Side chains at the interface of a minibinder and a cupin domain

An arginine stands on one strand of the target site, its long, charged side chain sharing the surface with a tryptophan, an aspartate and a glycine-rich loop. The target is an (S)-ureidoglycine aminohydrolase cupin domain-containing protein, and the design was a 78-residue minibinder. All structures and outcomes described here are predictions, and none was checked by experiment.

Target sequence: MVKATVMSDATTADPGKHILKSTSTTPGQTEVSQGLWGGNGLRTGIWEVTPGTFTSTRDGYNEICQILSGTATITESNGNSFDIGPGSLFVTPAGWEGTWTIHTTLRKMWVVQDISGAVD

Starting binder sequence: MKSKVRVRYNGDGSVVIALRIDGELVLFELRKDGDNFRIAIFSNGEVIQYTPPLDFNEDMSDEEVEELMREVYAEARK

A model of the two together, with the target as the first chain:
């Protein structure tokens, strides 16, 4: 049976227990990811991270996200930088690399679309 | 050409493993959490969060990874 999947308030939902962020350059920075729905190369959920700095890449997938709470500065590999906060909507396409500096605990919703071949 | 399992090590620290089980493409997203792995299993529109102790490492063959993920899938659904 096909049905809708809902998270009634993504901004306030319990995201689960934080774990140490392995890619962080800031001692003690933690994160949590909680999936909501996924299938056939498409996934969505929420993610939360405490203040600190890390570099991220998009290895074979596009990501659409909107910031639900908190603030950060993103610096891209070409030197461009921009600030994000509640309401910011942006796309980091496959091949993207950027450094995130989180100023206040930040939560985003995310949609990931795989573009490289999966099994099948 | 058919691959039984695909493994991708992502720059965000996660490992994504894709495997077809009973005709359904299942994705396993792994992040190490101490002696355990935190695993999100995406299958048929559902997500199951499961945090087992797990002997996963980059030296495992595709066959070993497939066998391990099939066990994870079965245990998570109990």
């Amino acid at each position: 049976m096909v049905k809708a999947t809902v998270m009634s308030d993504a901004t306030t939902a319990d995201p689960g227990k934080h774990i140490l962020k392995s890619t962080s350059t800031t001692p003690g920075q933690t994160e949590v990811s909680q999936g909501l729905w996924g299938g056939n190369g498409l996934r969505t959920g929420i993610w939360e991270v405490t203040p600190g700095t890390f570099t991220s890449t998009r290895d074979g997938y596009n990501e659409i996200c909107q910031i639900l709470s908190g603030t950060a500065t993103i610096t891209e590999s070409n030197g461009n930088s921009f600030d994000i906060g509640p309401g910011s909507l942006f796309v980091t396409p496959a091949g993207w690399e950027g450094t995130w500096t989180i100023h206040t605990t930040l939560r985003k919703m995310w949609v990931v679309q795989d573009i490289s071949g999966a099994v099948d | 050409m058919k691959s039984k399992v695909r493994v991708r090590y992502n720059g965000d620290g996660s490992v994504v493993i894709a495997l077809r089980i009973d005709g359904e493409l299942v994705l396993f997203e792994l992040r190490k959490d101490g002696d355990n792995f935190r695993i999100a299993i995406f299958s048929n529109g559902e997500v199951i969060q499961y945090t087992p102790p797990l002997d996963f490492n980059e030296d495992m063959s595709d066959e070993e990874v497939e066998e391990l993920m099939r066990e994870v899938y079965a245990e998570a659904r109990k």

At the start, binder L27 and F42 rested against that arginine, target R43, while binder F42 and V47 lay along the strand bearing target W37. Binder R6, R20 and L25 met the target's C-terminal tail. Each trial was made on the running best and compared with it.

Trial 1 made G45L, in the loop between the binder's fourth and fifth strands, and underperformed the starting design in silico. The glycine had formed a main-chain hydrogen bond with target G38, whereas leucine found no lasting contact. Glycine can adopt backbone angles that strain other residues, which may be what this bond required.

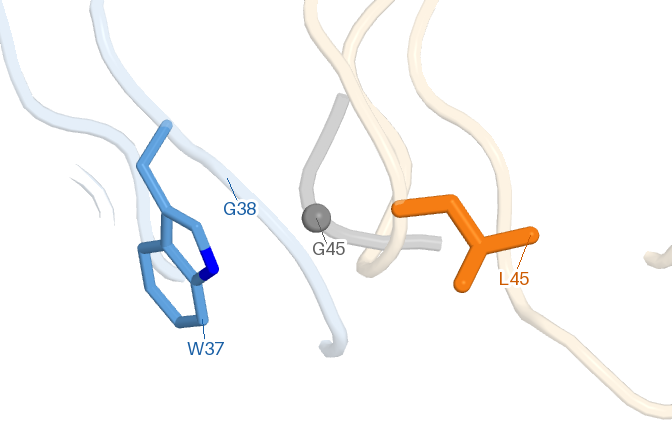
G45L near target W37 and G38, with the old side chain in gray, the new one in orange and target residues in blue. Here and below, any dashes link polar atoms that lie close in one sampled model; only those that persist from model to model count as bonds in the text.

In trial 2, L27Y on the binder's third strand was predicted to be helpful and entered the running best. Leucine had touched only target R43. Tyrosine kept that contact, reached target G39, N40, G41 and D114, and hydrogen-bonded to D114 and the G41 backbone. A ring tipped with a hydroxyl probably suited this polar patch better than a purely aliphatic group.

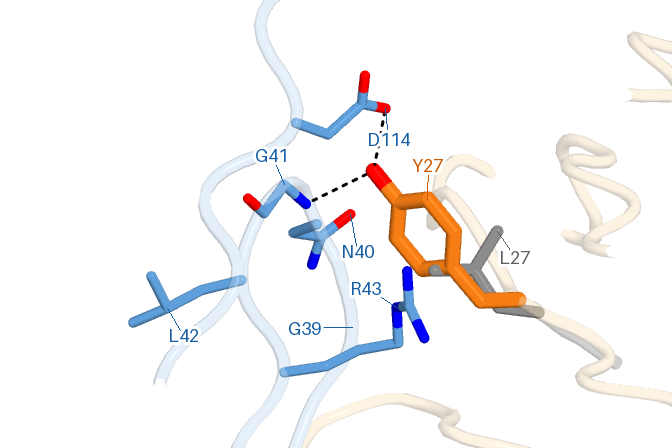
L27Y with target G39, N40, G41, R43 and D114.

Trial 3 combined V15I and R38Q, which outperformed the running best in silico and were both kept. Binder position 15, on the second strand, had no stable target contact before or after. On the fourth strand, glutamine preserved the arginine's hydrogen bond to the target K17 backbone but leaned on target I19 instead of K17. Neither substitution was tried alone, so the credit cannot be assigned.

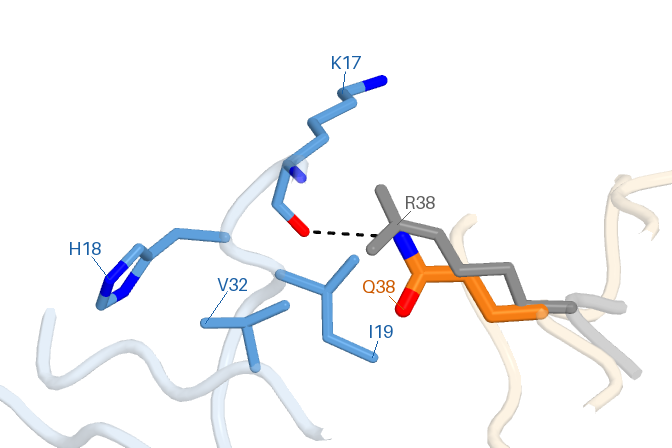
R38Q with target K17, H18, I19 and V32.

V26T, in trial 4, was computed to be favorable and was carried forward. Neither valine nor threonine at this third-strand position held a contact with the target, so the interface does not explain the gain.

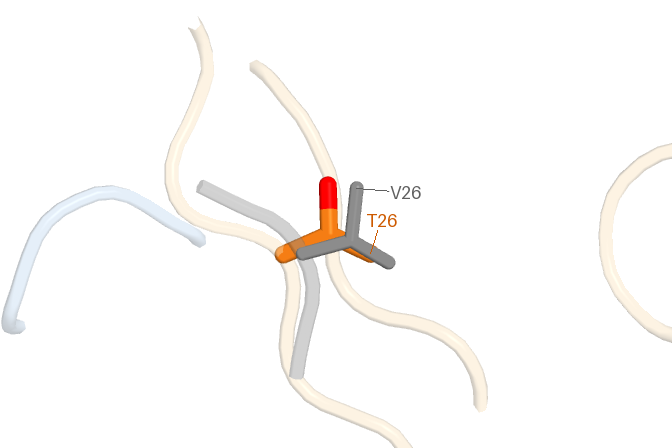
V26T, with no target residue near enough to be drawn.

Trial 5 paired L25V with V47F and was predicted to be very harmful. On the binder's third strand, L25 had hydrogen-bonded through its backbone to target N40 and nestled against target N40 and V119; valine kept none of this. On the fifth strand, F47 still met target G35 and L36 but lost W37. Either change could have been responsible, and both were dropped.

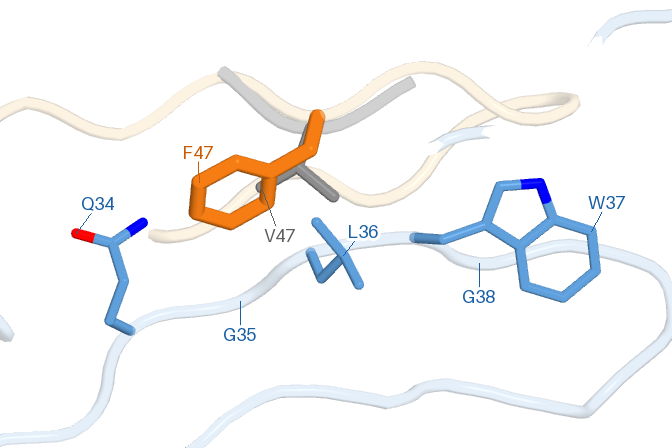
V47F beside the target strand from Q34 to G38.

In trial 6, D12Y and Q38I together underperformed in silico by a wide margin. Binder D12, in a loop, had made a backbone hydrogen bond to target K21. Tyrosine instead lay against target W47, F54 and E63 and bonded to E63 and K108. Meanwhile, binder I38 lost the bond to target K17, binder R8 those to target D59 and S116, and binder G11 the one to target T57. The new contacts apparently could not repay the loss of established ones.

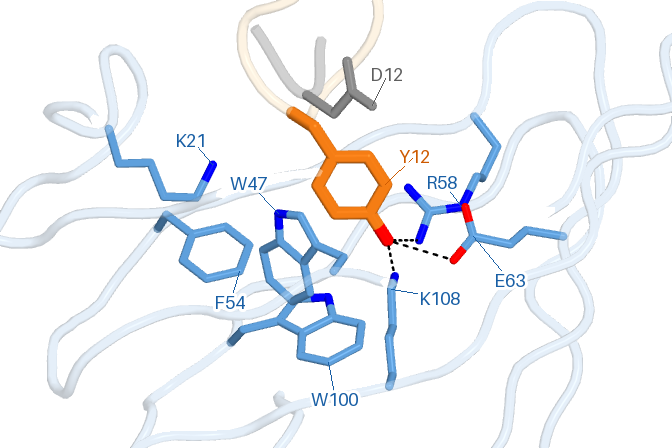
D12Y among target K21, W47, F54, E63 and K108.

The pair D33E and F42T, in trial 7, was computed to be strongly unfavorable. Binder E33 retained the aspartate's salt bridge to target K17 and its contact with I19. On the binder's fourth strand, F42 had spanned target G35, W37, G38, R43 and W110, of which threonine reached only G38 and R43. The missing ring is the likelier cause, though this trial did not isolate it.

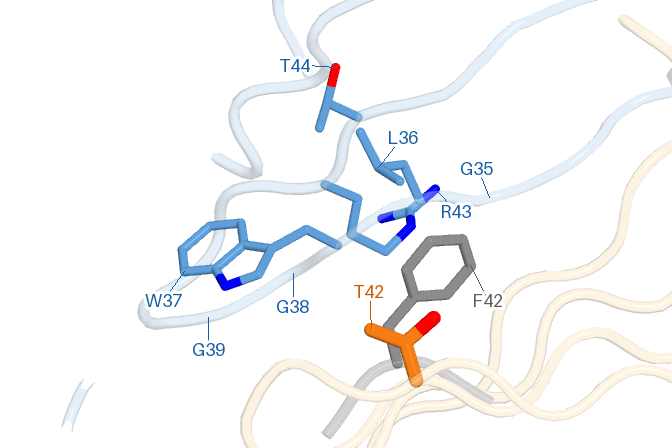
F42T with target G35, W37, G38 and R43.

Trial 8 introduced G45A, which was predicted to be harmful. Alanine touched target W37 but gave up the main-chain hydrogen bond to target G38, as leucine had. That even a methyl group did this supports the idea that the binder loop depended on glycine's conformational freedom.

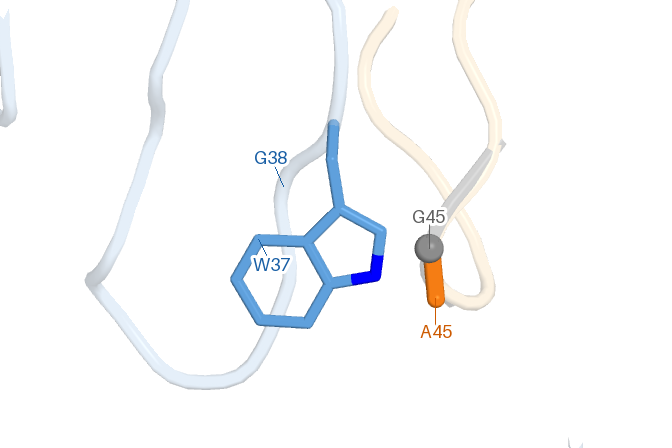
G45A next to target W37 and G38.

With Y27Q, trial 9 underperformed the running best in silico. Glutamine still contacted target R43 and hydrogen-bonded to target D114, but it no longer reached target G39 or G41, and the bond to the G41 backbone disappeared. Binder R6 also lost its salt bridge to target D114. A polar link to the aspartate thus seemed insufficient without a hold on the glycine-rich loop.

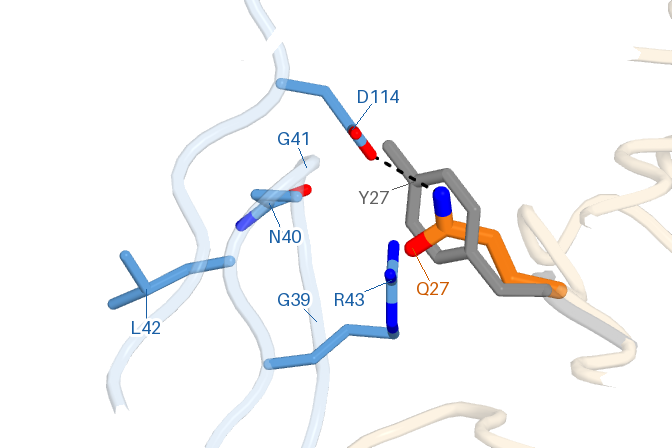
Y27Q with target G39, G41, R43 and D114.

F42L alone, in trial 10, was computed to be highly unfavorable. Of the broad target surface that phenylalanine had covered, leucine retained only W37. Hydrophobicity was evidently not enough. A flat ring can lie close over glycines and against arginine and tryptophan side chains, a fit that branched leucine probably could not reproduce.

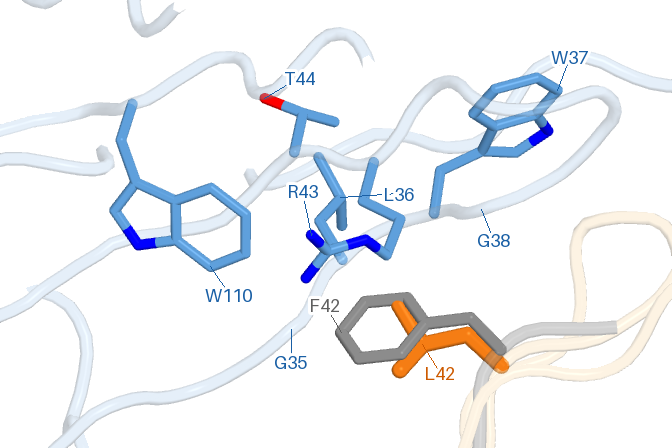
F42L with target G35, W37, G38, R43 and W110.

Trial 11 placed R6N on the binder's first strand, a change predicted to be harmful. Arginine had formed a salt bridge with target D114, lain along target S116 and V119, and bonded to the G117 backbone. The shorter, neutral asparagine merely touched G117. Binder R8 took over the salt bridge but sat near the like charge of target R43, apparently an incomplete replacement.

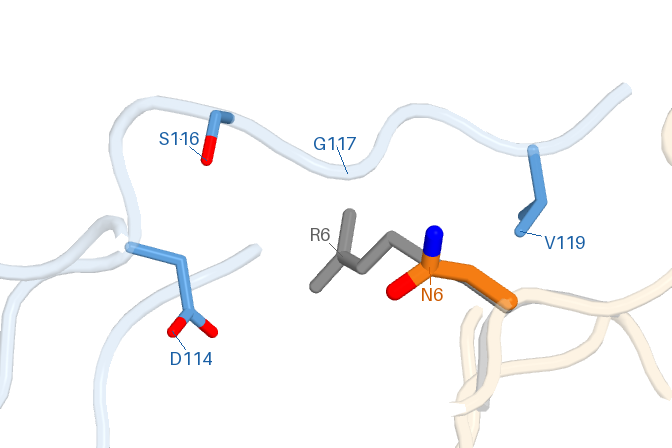
R6N with target D114, S116, G117 and V119.

In trial 12, Y27E was predicted to be harmless but no improvement, so tyrosine stayed. Glutamate kept the hydrogen bond to the target G41 backbone and added a salt bridge with target R43, perhaps offset by its closeness to negative target D114 and the binder's lost bonds to target N40. The G41 bond was common to tyrosine and glutamate and absent with leucine and glutamine, suggesting that it mattered.

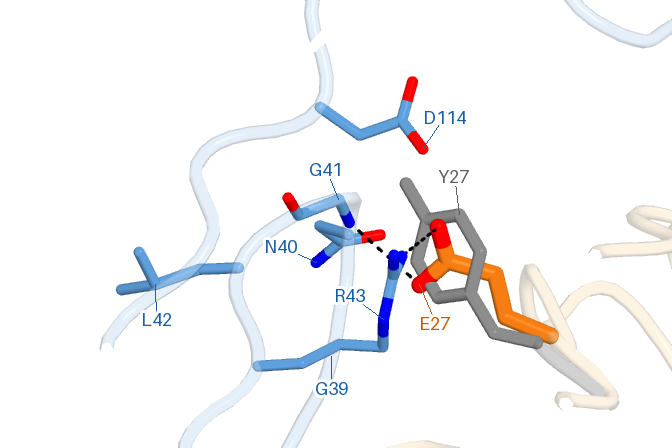
Y27E with target N40, G41, R43 and D114.

L19E, on the binder's second strand, severely underperformed in silico in trial 13. Leucine had only grazed target V119, and with glutamate the complex could not be modelled reliably, leaving no contacts to interpret. One possibility is that the charge disturbed the binder's own fold.

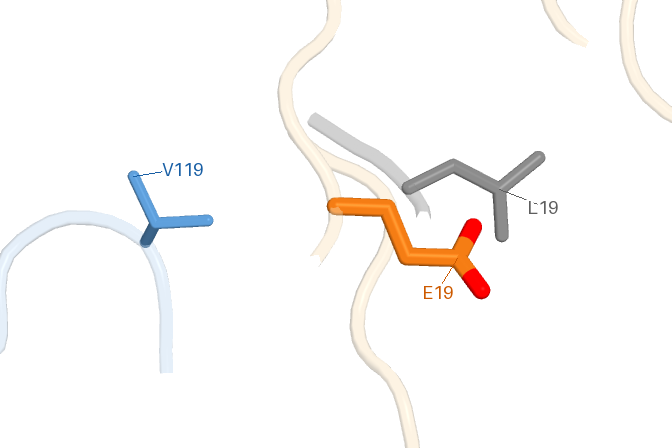
L19E with target V119.

Trial 14 made L25T and was computed to be unfavorable. Threonine only brushed target G39, N40 and V119, without leucine's backbone hydrogen bonds to N40, and nearby binder Y27 lost its hold on target D114. Threonine and the earlier valine are both shorter than leucine and branch next to the backbone, so shape may explain why neither sat closely here.

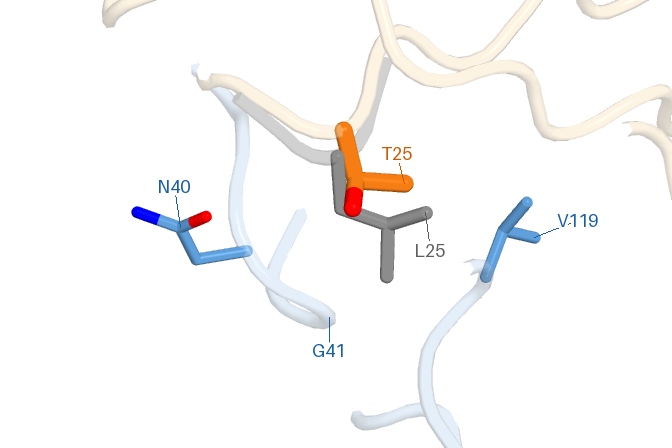
L25T with target N40, G41 and V119.

In trial 15, F42Y performed on a par with the running best in silico and was not adopted. Tyrosine covered the same target residues as phenylalanine, and its hydroxyl found no hydrogen-bond partner on the target. Set beside threonine and leucine, this points to the aromatic ring as the useful feature.

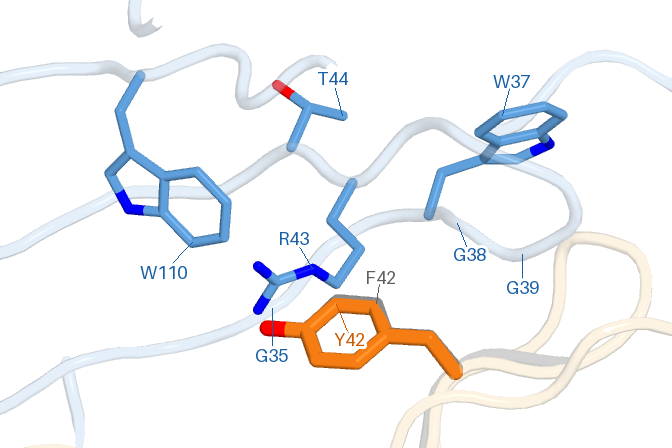
F42Y with target G35, W37, G38, R43 and W110.

K2R, near the binder's N-terminus, was computed to be neutral in trial 16, and lysine remained. Arginine settled against target D120, which lysine had scarcely reached. The charge was unchanged, and a contact between two probably mobile chain ends may be worth little.

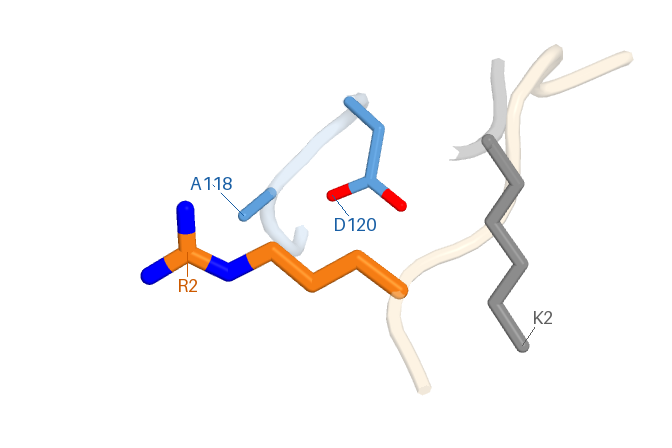
K2R near target A118 and D120, with the old binder superimposed on the new pose.

Trial 17 joined R6L with V16Q, a combination predicted to be very harmful. Binder L6 touched target G117 and V119 but lacked arginine's salt bridge to D114 and its bond to the G117 backbone. On the binder's second strand, Q16 hydrogen-bonded to target R43 and D114, where valine had hardly met R43. Binder E24 and L25, however, lost their bonds to target N40. The result agrees with R6N, although V16Q may have shared the blame.

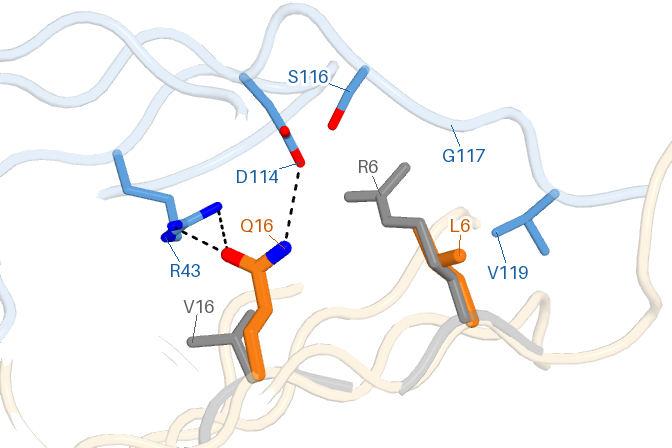
R6L and V16Q with target R43, D114, S116, G117 and V119.

The best design overall was the one from trial 4, carrying V15I, V26T, L27Y and R38Q. It far outperformed the starting design in silico, and its interface was predicted with confidence.

Final binder sequence: MKSKVRVRYNGDGSIVIALRIDGELTYFELRKDGDNFQIAIFSNGEVIQYTPPLDFNEDMSDEEVEELMREVYAEARK

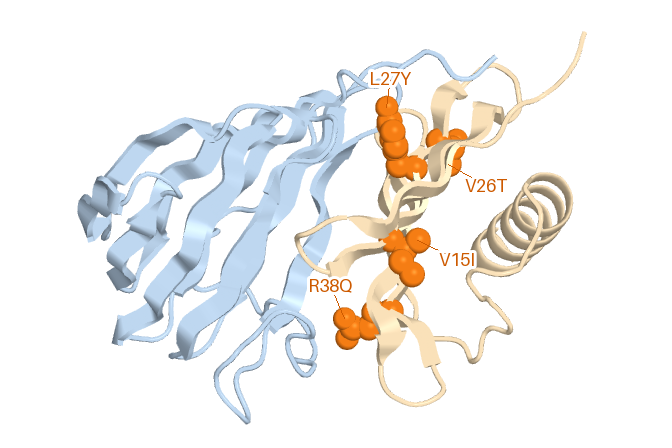
The final complex, with the target in pale blue, the binder in pale orange and the side chains changed by V15I, V26T, L27Y and R38Q as orange spheres.

For this target, the predictions favor an aromatic ring, phenylalanine or tyrosine, at binder position 42 to cover target G35, W37, G38, R43 and W110. At binder position 27 they favor a side chain that lies against target R43 and hydrogen-bonds to the G41 backbone, as tyrosine and glutamate did. Around these, they favor binder G45 for its main-chain bond to target G38, binder L25 against target N40 and V119, and binder R6 to engage target D114 and the tail. Binder T26 and the pair I15 and Q38 were also preferred, for less clear reasons.

The predictions argue against non-aromatic residues at binder position 42, added side chains at 45, short beta-branched residues at 25, loss of the arginine at 6 and a negative charge at 19. They also caution against adding contacts at the expense of existing hydrogen bonds, many of which involve the backbone of the target's loops.